# Editing a minibinder against an Actinomycetes metallopeptidase

The target is a metallopeptidase from Actinomycetes: MKFRGFEDYAHEHGIDAEVLPEEQNSDYESGVATIEGAKWHIRTARNTPTKPGAFVAFWCRDKDGTTAPFKADEVISGLLVFVEQNGQRGVFRFTAEHLEALGITTGKHPGKRGFRVYPSWETNLNKQATATQRAQSPAFQEY

The starting binder is: DKYLEEYKKLKKKLKKEIKEGKVTFDEAETVVFSKFGPGAANPDVDNILADFNDFLEEMKFQQ

Co-folded model of the target and the binder:
Amino acid sequence: MKFRGFEDYAHEHGIDAEVLPEEQNSDYESGVATIEGAKWHIRTARNTPTKPGAFVAFWCRDKDGTTAPFKADEVISGLLVFVEQNGQRGVFRFTAEHLEALGITTGKHPGKRGFRVYPSWETNLNKQATATQRAQSPAFQEY
Amino acid sequence: DKYLEEYKKLKKKLKKEIKEGKVTFDEAETVVFSKFGPGAANPDVDNILADFNDFLEEMKFQQ
Repeated sequence: MKFRGFEDYAHEHGIDAEVLPEEQNSDYESGVATIEGAKWHIRTARNTPTKPGAFVAFWCRDKDGTTAPFKADEVISGLLVFVEQNGQRGVFRFTAEHLEALGITTGKHPGKRGFRVYPSWETNLNKQATATQRAQSPAFQEY
Repeated sequence: DKYLEEYKKLKKKLKKEIKEGKVTFDEAETVVFSKFGPGAANPDVDNILADFNDFLEEMKFQQ
């Protein structure tokens, strides 16, 4: 098994797509999927049982081996993040523009190498997490 | 465990340096990811990275 989150999603929606692995694959099921001619980075977020939300790493490696955030022009269509908590499944479909607005890619912002996602079914979040969940909610879909 | 103790010490140092304006948020993230990131022989890797991410996000939100 290499891309369980994406494969479950693709099966549920009748999507016939193949995934090319990216570095980080073993922990976050990292790859690039081609869906109807459009390429998307894919990740599966890892749950952290003692905290709300789930964590995902999303970075690339420069030529000297150092990790870096993706540049705004390197994310193709964007990023799909799969999450499953207590039997509920969802996907965040972050377009390149949305990633930039969230400060994840390098460009207008320094970028990030990882971030927490908050599915819309999470409640009792602190102020910071609530703001993040709200900013992410346009991308989120249960399935 | 040894990696968690190293992380706690590093986090405390970086918190002080961020507040003093000596280190940016991006620079702090780079340091932690270099030490505890992908490929490290550290069973707590994901927990450390997630914890540091949460810490930086809270600091940014407070500013």

All structures and binding effects here are model predictions, so experiments could show something different.

## Glu57→Tyr

Applied to the starting binder, our first reference, Glu57→Tyr is predicted to strongly disfavor binding. Glu57, in helix 3, forms a salt bridge with target Lys112 and rests against target Gln128. Tyrosine removes the charge and adds bulk, either of which could hurt, but the variant cannot be placed reliably, so its contacts are unknown. Glu57 stays.

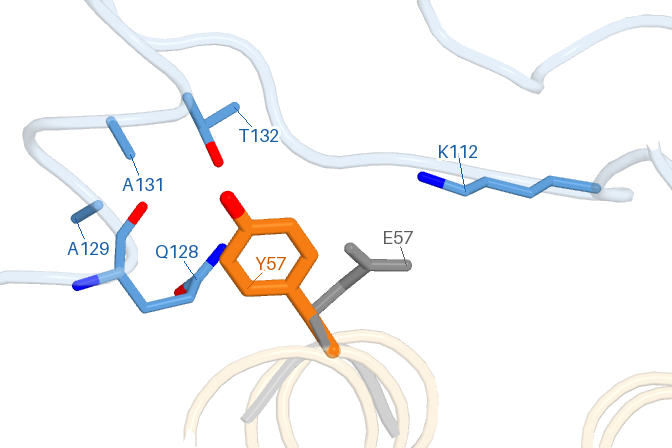
Glu57→Tyr laid onto the reference pose near target Lys112 and Gln128, with the old side chain gray, the new one orange and target residues blue. In every panel, a dashed line is a polar contact in that particular model; the text counts only contacts that most of the models share.

## Glu29→Gln/Ala50→Thr

Once Glu29→Gln/Ala50→Thr is in the sequence, expected affinity is much lower. Gln29, in helix 2, keeps glutamate's hydrogen bond to the backbone of target Arg113 but cannot form its salt bridge. Thr50 sits against target Phe55 as alanine does, while binder Asp51 loses its pairing with target Lys51. The missing charge at 29 is a plausible cause, though neither edit is isolated. Both are dropped.

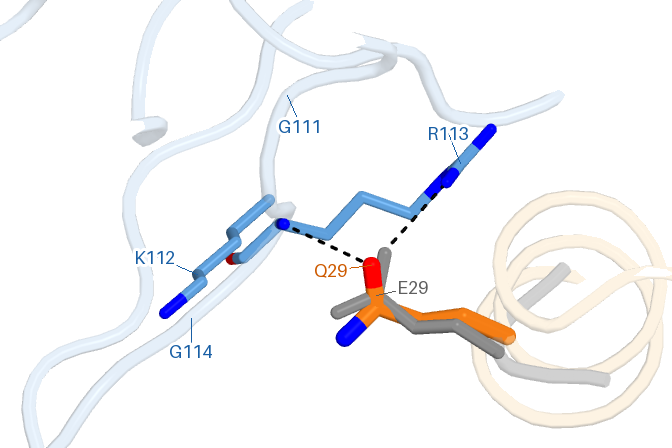
Glu29→Gln beside target Lys112, Arg113 and Gly114.

## Pro38→Tyr

Introducing Pro38→Tyr increases the binder's predicted affinity, and this variant becomes the reference. In the loop between helices 2 and 3, proline touches target Trp59, whereas tyrosine lies against target Arg61. An aromatic ring offers a broad surface for an arginine side chain, which may explain the gain.

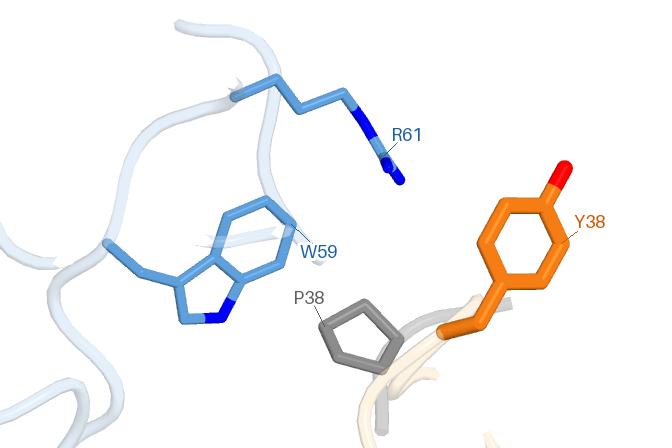
Pro38→Tyr with target Trp59 and Arg61.

## Asp26→Thr/Asp54→Arg

Applied to the reference, Asp26→Thr/Asp54→Arg heavily disfavors modelled binding and is discarded. Asp26 touches target Pro110, and Asp54 forms salt bridges with target Lys51 and Arg116. The variant has no dependable bound structure, but an arginine facing those positive residues would probably be repelled.

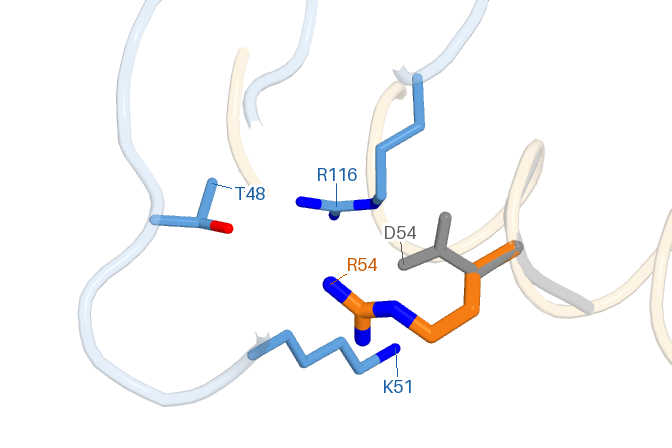
Asp54→Arg laid onto the reference pose near target Thr48, Lys51 and Arg116.

## Asn53→Tyr/Glu58→Lys

With Asn53→Tyr/Glu58→Lys in helix 3, computed affinity is much lower. Asn53 touches target Phe55 and hydrogen-bonds to target Lys112. Tyrosine keeps the former contact and reaches target Gly114, but gives up the hydrogen bond. Position 58 only grazes the target either way. The binder shifts and its Ala50 leaves Phe55, suggesting that the larger ring fits poorly. Neither edit is kept.

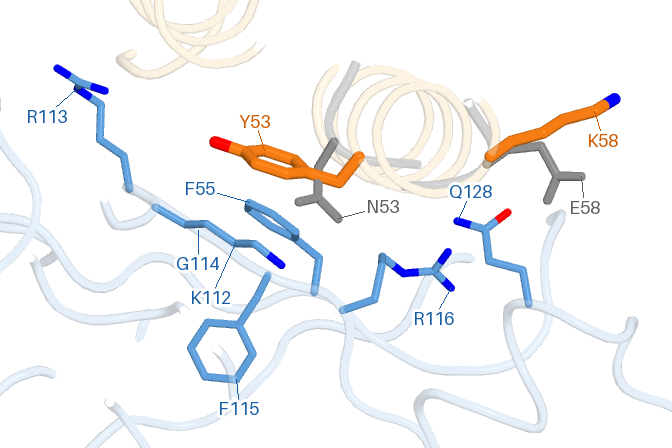
Asn53→Tyr/Glu58→Lys with target Phe55, Lys112, Gly114 and Gln128.

## Ser34→Asp

Introducing Ser34→Asp decreases predicted affinity, so the reference stands. Ser34, in helix 2, has no persistent target contact here. Aspartate meets target Thr66 and hydrogen-bonds to the backbone and side chain of target Thr67, while binder Asn53 loses its hydrogen bond to target Lys112. The local contacts look favorable and do not readily explain the decline.

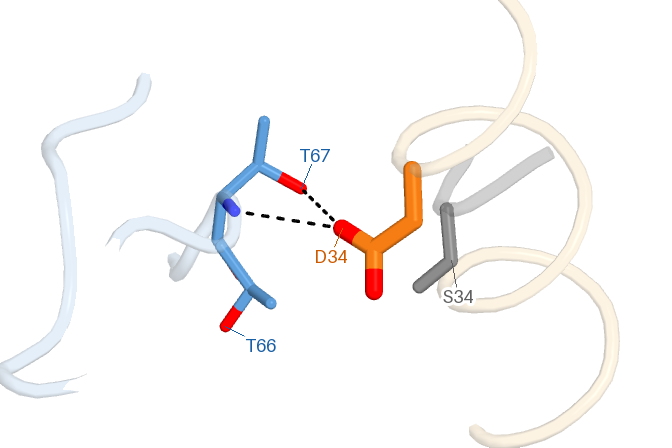
Ser34→Asp beside target Thr66 and Thr67.

## Glu29→Asp

Applied to the reference, Glu29→Asp is predicted to disfavor binding. Aspartate preserves the salt bridge with target Arg113 but no longer nestles against that residue or hydrogen-bonds to its backbone. Since the side chain is just one methylene shorter, reach appears to matter along with charge. Glu29 stays.

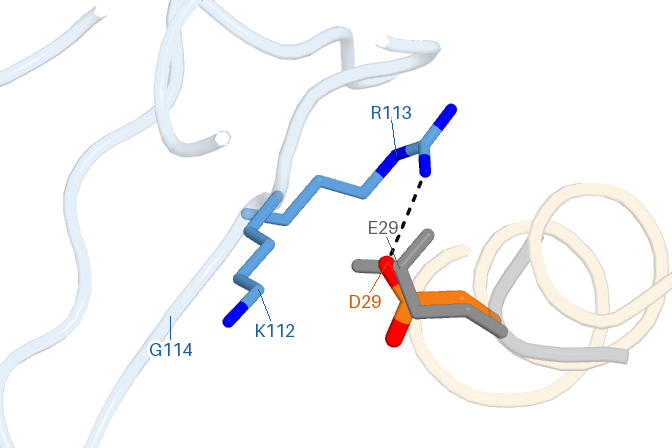
Glu29→Asp with target Lys112, Arg113 and Gly114.

## Glu29→Lys/Asp54→Ser

Once Glu29→Lys/Asp54→Ser is in place, expected affinity is far lower, and the pair is dropped. The binder docks differently: position 29 leaves target Arg113 to pair with target Asp27, close to the positive target Arg46. Position 54 trades target Lys51 and Arg116 for Thr67 and Arg113. Removing these acids probably costs the binder the anchors of its original orientation.

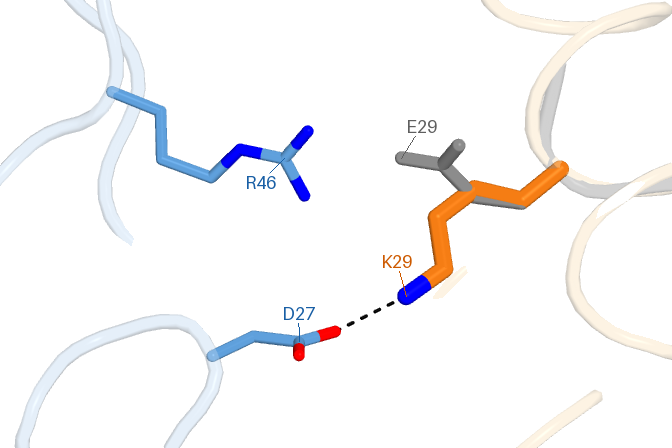
Glu29→Lys near target Asp27 and Arg46, with the old binder laid onto the new pose.

## Thr30→Gly/Asp46→Phe

Introducing Thr30→Gly/Asp46→Phe raises computed affinity, and both edits enter the reference. Asp46, in helix 3, hydrogen-bonds to target Tyr28 but sits near the negative target Asp27. Phenylalanine removes that repulsion and settles against target Arg46 and Phe55.

Gly30 gives up threonine's hydrogen bond to target Arg113. Meanwhile, binder Glu29 gains a hydrogen bond to the backbone of target Gly114, and binder Tyr38 reaches target Trp59. Better packing at 46 and extra room at 30 could each contribute.

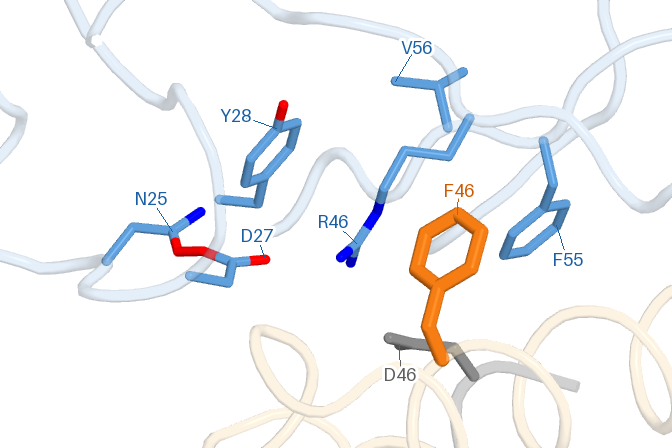
Asp46→Phe among target Asp27, Tyr28, Arg46 and Phe55.

## Asp1→Ser/Ser34→Asp

Applied to the reference, Asp1→Ser/Ser34→Asp favors modelled binding and is carried forward. Position 1 makes no lasting target contact in either form. Ser34 by now touches target Thr66 and hydrogen-bonds to target Thr67, and aspartate does the same, so the contacts leave the gain unexplained. Because Ser34→Asp alone is unfavorable in the earlier background, the difference could come from Ser1 or from the intervening edits at 30 and 46.

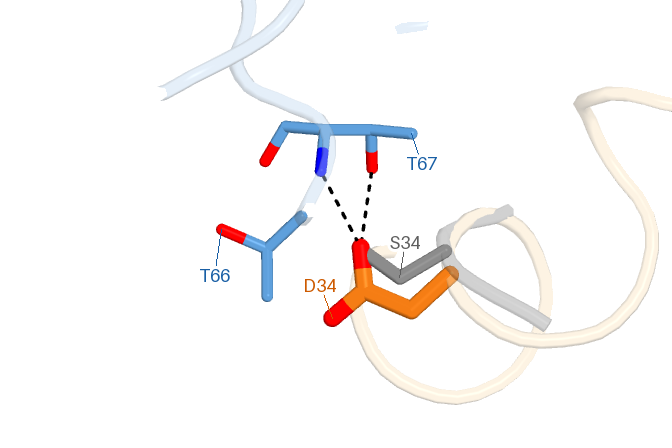
Ser34→Asp with target Thr66 and Thr67.

## Asn53→Asp

With Asn53→Asp in the sequence, predicted affinity is essentially unchanged, and the reference keeps Asn53. The similarly sized aspartate still touches target Phe55, and the hydrogen bond to target Lys112 becomes a salt bridge. The cost of stripping water from a charged group may cancel the added attraction.

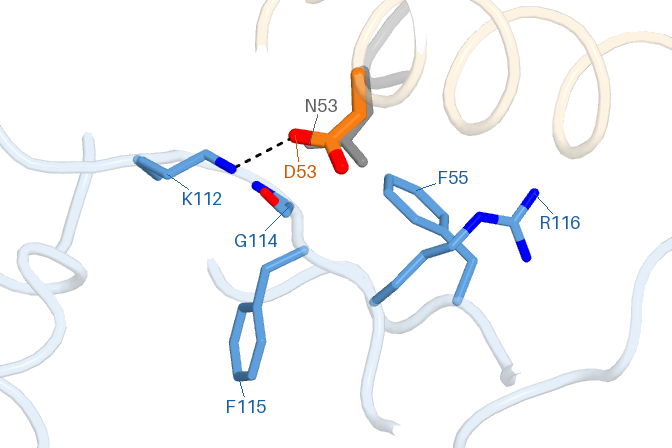
Asn53→Asp near target Phe55, Lys112 and Arg116.

## Asp34→Leu/Phe61→Trp

Introducing Asp34→Leu/Phe61→Trp lowers expected affinity, and neither edit is retained. Leucine's side chain cannot reproduce aspartate's hydrogen bonds to target Thr67 and only brushes target Thr66. Near the end of helix 3, Trp61 keeps phenylalanine's contact with target Gln128 but loses target Lys127. Binder Tyr38 also lets go of target Arg61. The lost polar contacts seem a likely contributor.

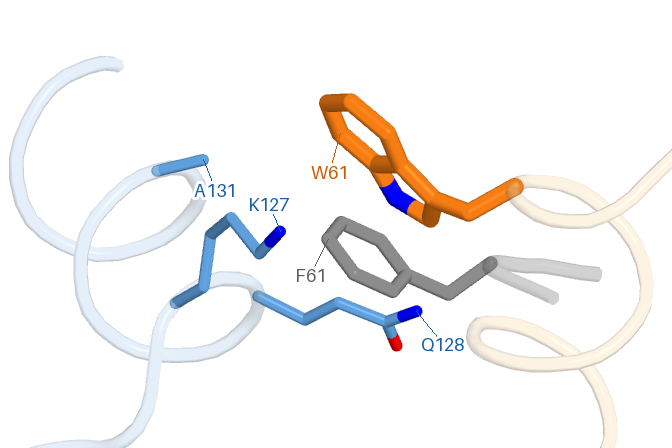
Phe61→Trp beside target Lys127, Gln128 and Ala131.

## Asp34→Lys/Asp54→Pro

Applied to the reference, Asp34→Lys/Asp54→Pro sharply disfavors computed binding and is set aside. Lys34 abandons target Thr66 and Thr67 and brings a positive charge near target Arg113. Pro54 still touches target Arg116 but cannot form salt bridges with it or target Lys51. Proline may also distort helix 3, so either edit could do the damage.

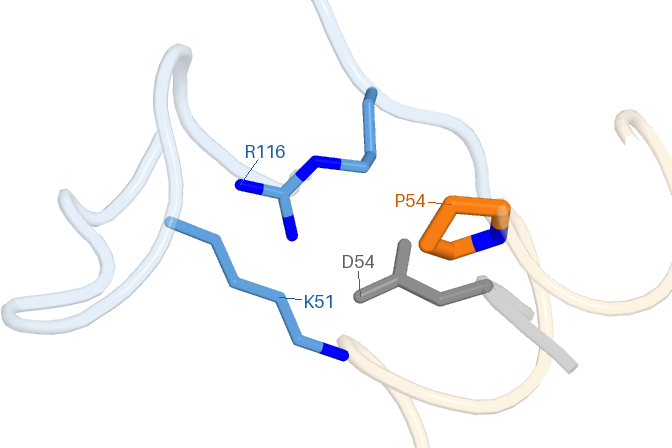
Asp54→Pro with target Lys51 and Arg116.

## Leu49→Glu/Phe61→Thr

Once Leu49→Glu/Phe61→Thr is in the sequence, predicted affinity is lower. Glu49 keeps leucine's contact with target Phe55 and adds a hydrogen bond to target Tyr28, but a carboxylate is probably a poorer partner for that nonpolar ring. Thr61 loses most of phenylalanine's contact with target Lys127 and Gln128, and binder Glu29 loses its bond to target Gly114. The reference is unchanged.

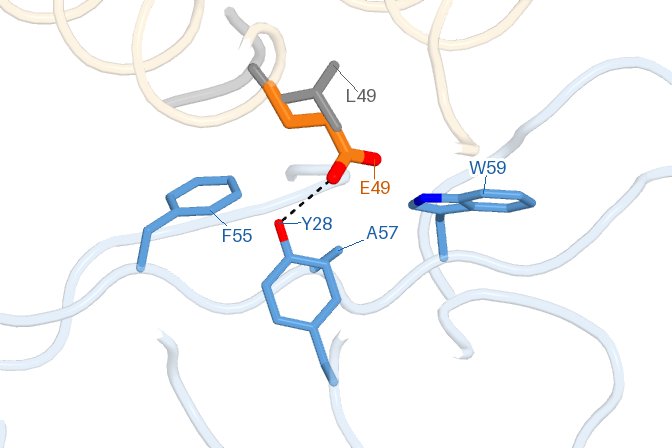
Leu49→Glu among target Tyr28, Phe55, Ala57 and Trp59.

## Asn47→Asp/Ala50→Glu

Introducing Asn47→Asp/Ala50→Glu reduces modelled affinity, so both edits are dropped. Position 47 loses only a glancing contact with target Thr48. Glu50 stays against target Phe55, adding a salt bridge to target Arg46 and a hydrogen bond to Thr48. However, binder Phe46 comes off Phe55, and the backbone of binder Ala40 loses its bond to Arg46. The longer side chain may be gaining contacts at its neighbors' expense.

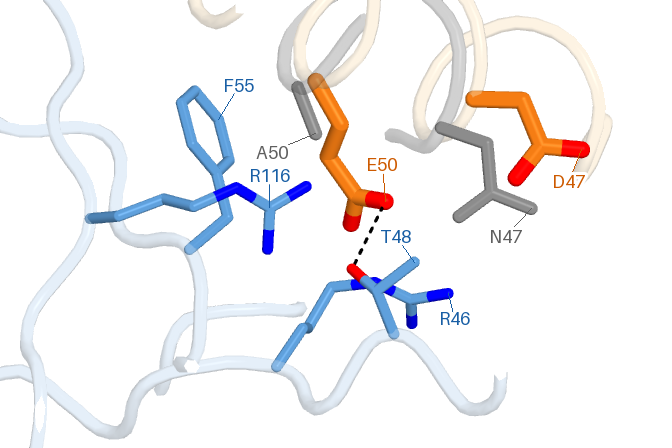
Asn47→Asp/Ala50→Glu with target Arg46, Thr48 and Phe55.

## Gly30→Tyr/Phe46→Tyr

Applied to the reference, Gly30→Tyr/Phe46→Tyr is expected to disfavor binding and is not kept. Tyr30 lies against target Thr66 and Arg113, where glycine makes little contact, and binder Glu29 loses its bond to target Gly114. Tyr46 retains target Arg46 but leaves target Thr48 and Phe55. Crowding at 30, a poorly accommodated hydroxyl at 46, or both could be responsible.

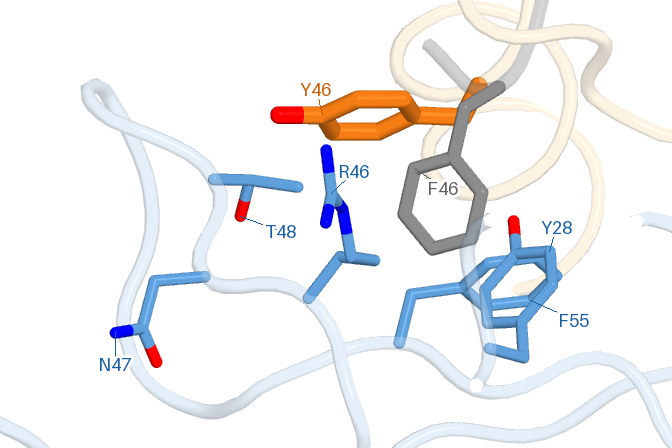
Phe46→Tyr near target Tyr28, Arg46, Thr48 and Phe55.

## Phe33→His/Asp54→Ile

With Phe33→His/Asp54→Ile in place, computed affinity is far lower. Phe33, in helix 2, spans target Phe55, Trp59, Thr67 and Arg113, and the smaller, more polar histidine loses the aromatic partners. Ile54 touches target Lys51 and Arg116 but cannot pair with their charges. The variant plausibly suffers in both packing and electrostatics, and the reference stands.

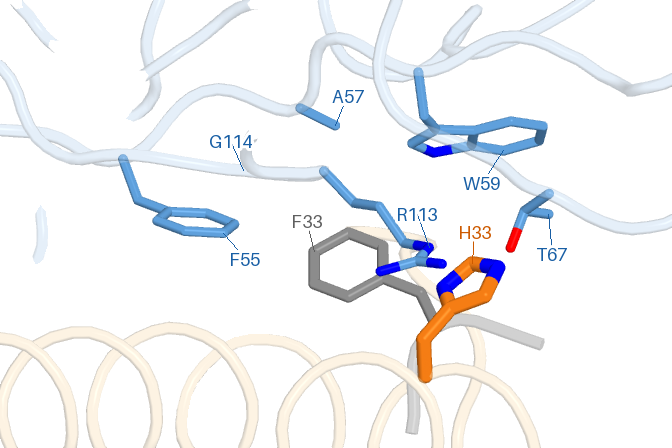
Phe33→His among target Phe55, Trp59, Thr67 and Arg113.

## Glu17→Leu/Phe61→Ala

Introducing Glu17→Leu/Phe61→Ala leaves predicted affinity about the same, and the edits are not adopted. Position 17, in helix 1, has no stable target contact before or after. Ala61 gives up most of the ring's contact with target Lys127 and Gln128, while binder Glu57 gains hydrogen bonds to Gln128. Either Phe61 contributes little or other changes compensate for its loss.

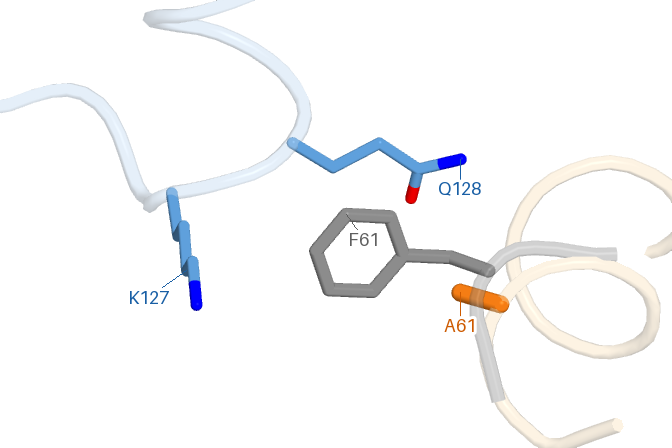
Phe61→Ala beside target Lys127 and Gln128.

## Glu29→Trp/Leu49→Phe

Applied to the reference, Glu29→Trp/Leu49→Phe strongly disfavors modelled binding and is discarded. Trp29 only skims the surface, losing glutamate's salt bridge to target Arg113 and its hydrogen bonds to the backbone of target Arg113 and Gly114. Phe49 touches target Phe55 as leucine does. Position 29 is the likelier cause, though the pair does not isolate it.

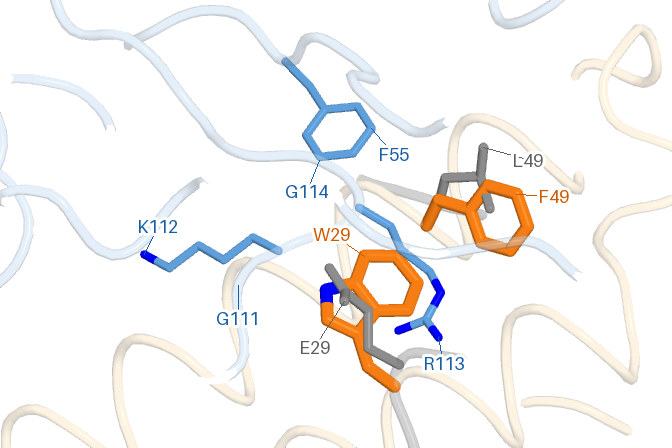
Glu29→Trp/Leu49→Phe with target Phe55, Lys112, Arg113 and Gly114.

## The best design and what this target wants

The best design carries Asp1→Ser/Thr30→Gly/Ser34→Asp/Pro38→Tyr/Asp46→Phe. It is predicted to bind far better than the start, with a confidently modelled interface.

Its sequence is: SKYLEEYKKLKKKLKKEIKEGKVTFDEAEGVVFDKFGYGAANPDVFNILADFNDFLEEMKFQQ

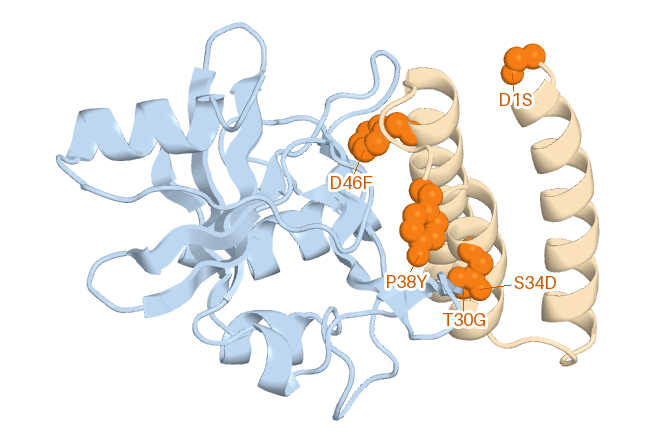
The whole final complex, with the target pale blue, the binder pale orange and side chains that differ from the start as orange spheres.

The predictions favor acidic side chains facing the target's basic residues. Binder Glu29 has the charge for target Arg113 and the length to reach the nearby backbone, and binder Glu57 pairs with target Lys112. Binder Asp54 pairs with target Lys51 and Arg116, and every variant replacing it fares far worse, although each includes a second edit.

Around target Phe55 and Trp59, they favor nonpolar packing from binder Phe33, Phe46, Leu49 and a small Ala50, with Tyr38 extending to target Arg61. Of these, only Tyr38 is supported by a single-edit variant. Binder position 53 accepts a compact asparagine or aspartate. Gly30 and a hydrogen-bonding residue at 34 suit the final design, though the value of Asp34 itself is unresolved, and Phe61 appears replaceable.

The predictions argue against removing or reversing the charges at binder positions 29, 54 and 57, shortening Glu29, adding bulk at 30, 50 or 53, and making the nonpolar residues around target Phe55 more polar. A new hydrogen bond or salt bridge does not by itself improve predicted binding, so check which neighboring contacts are lost along with it.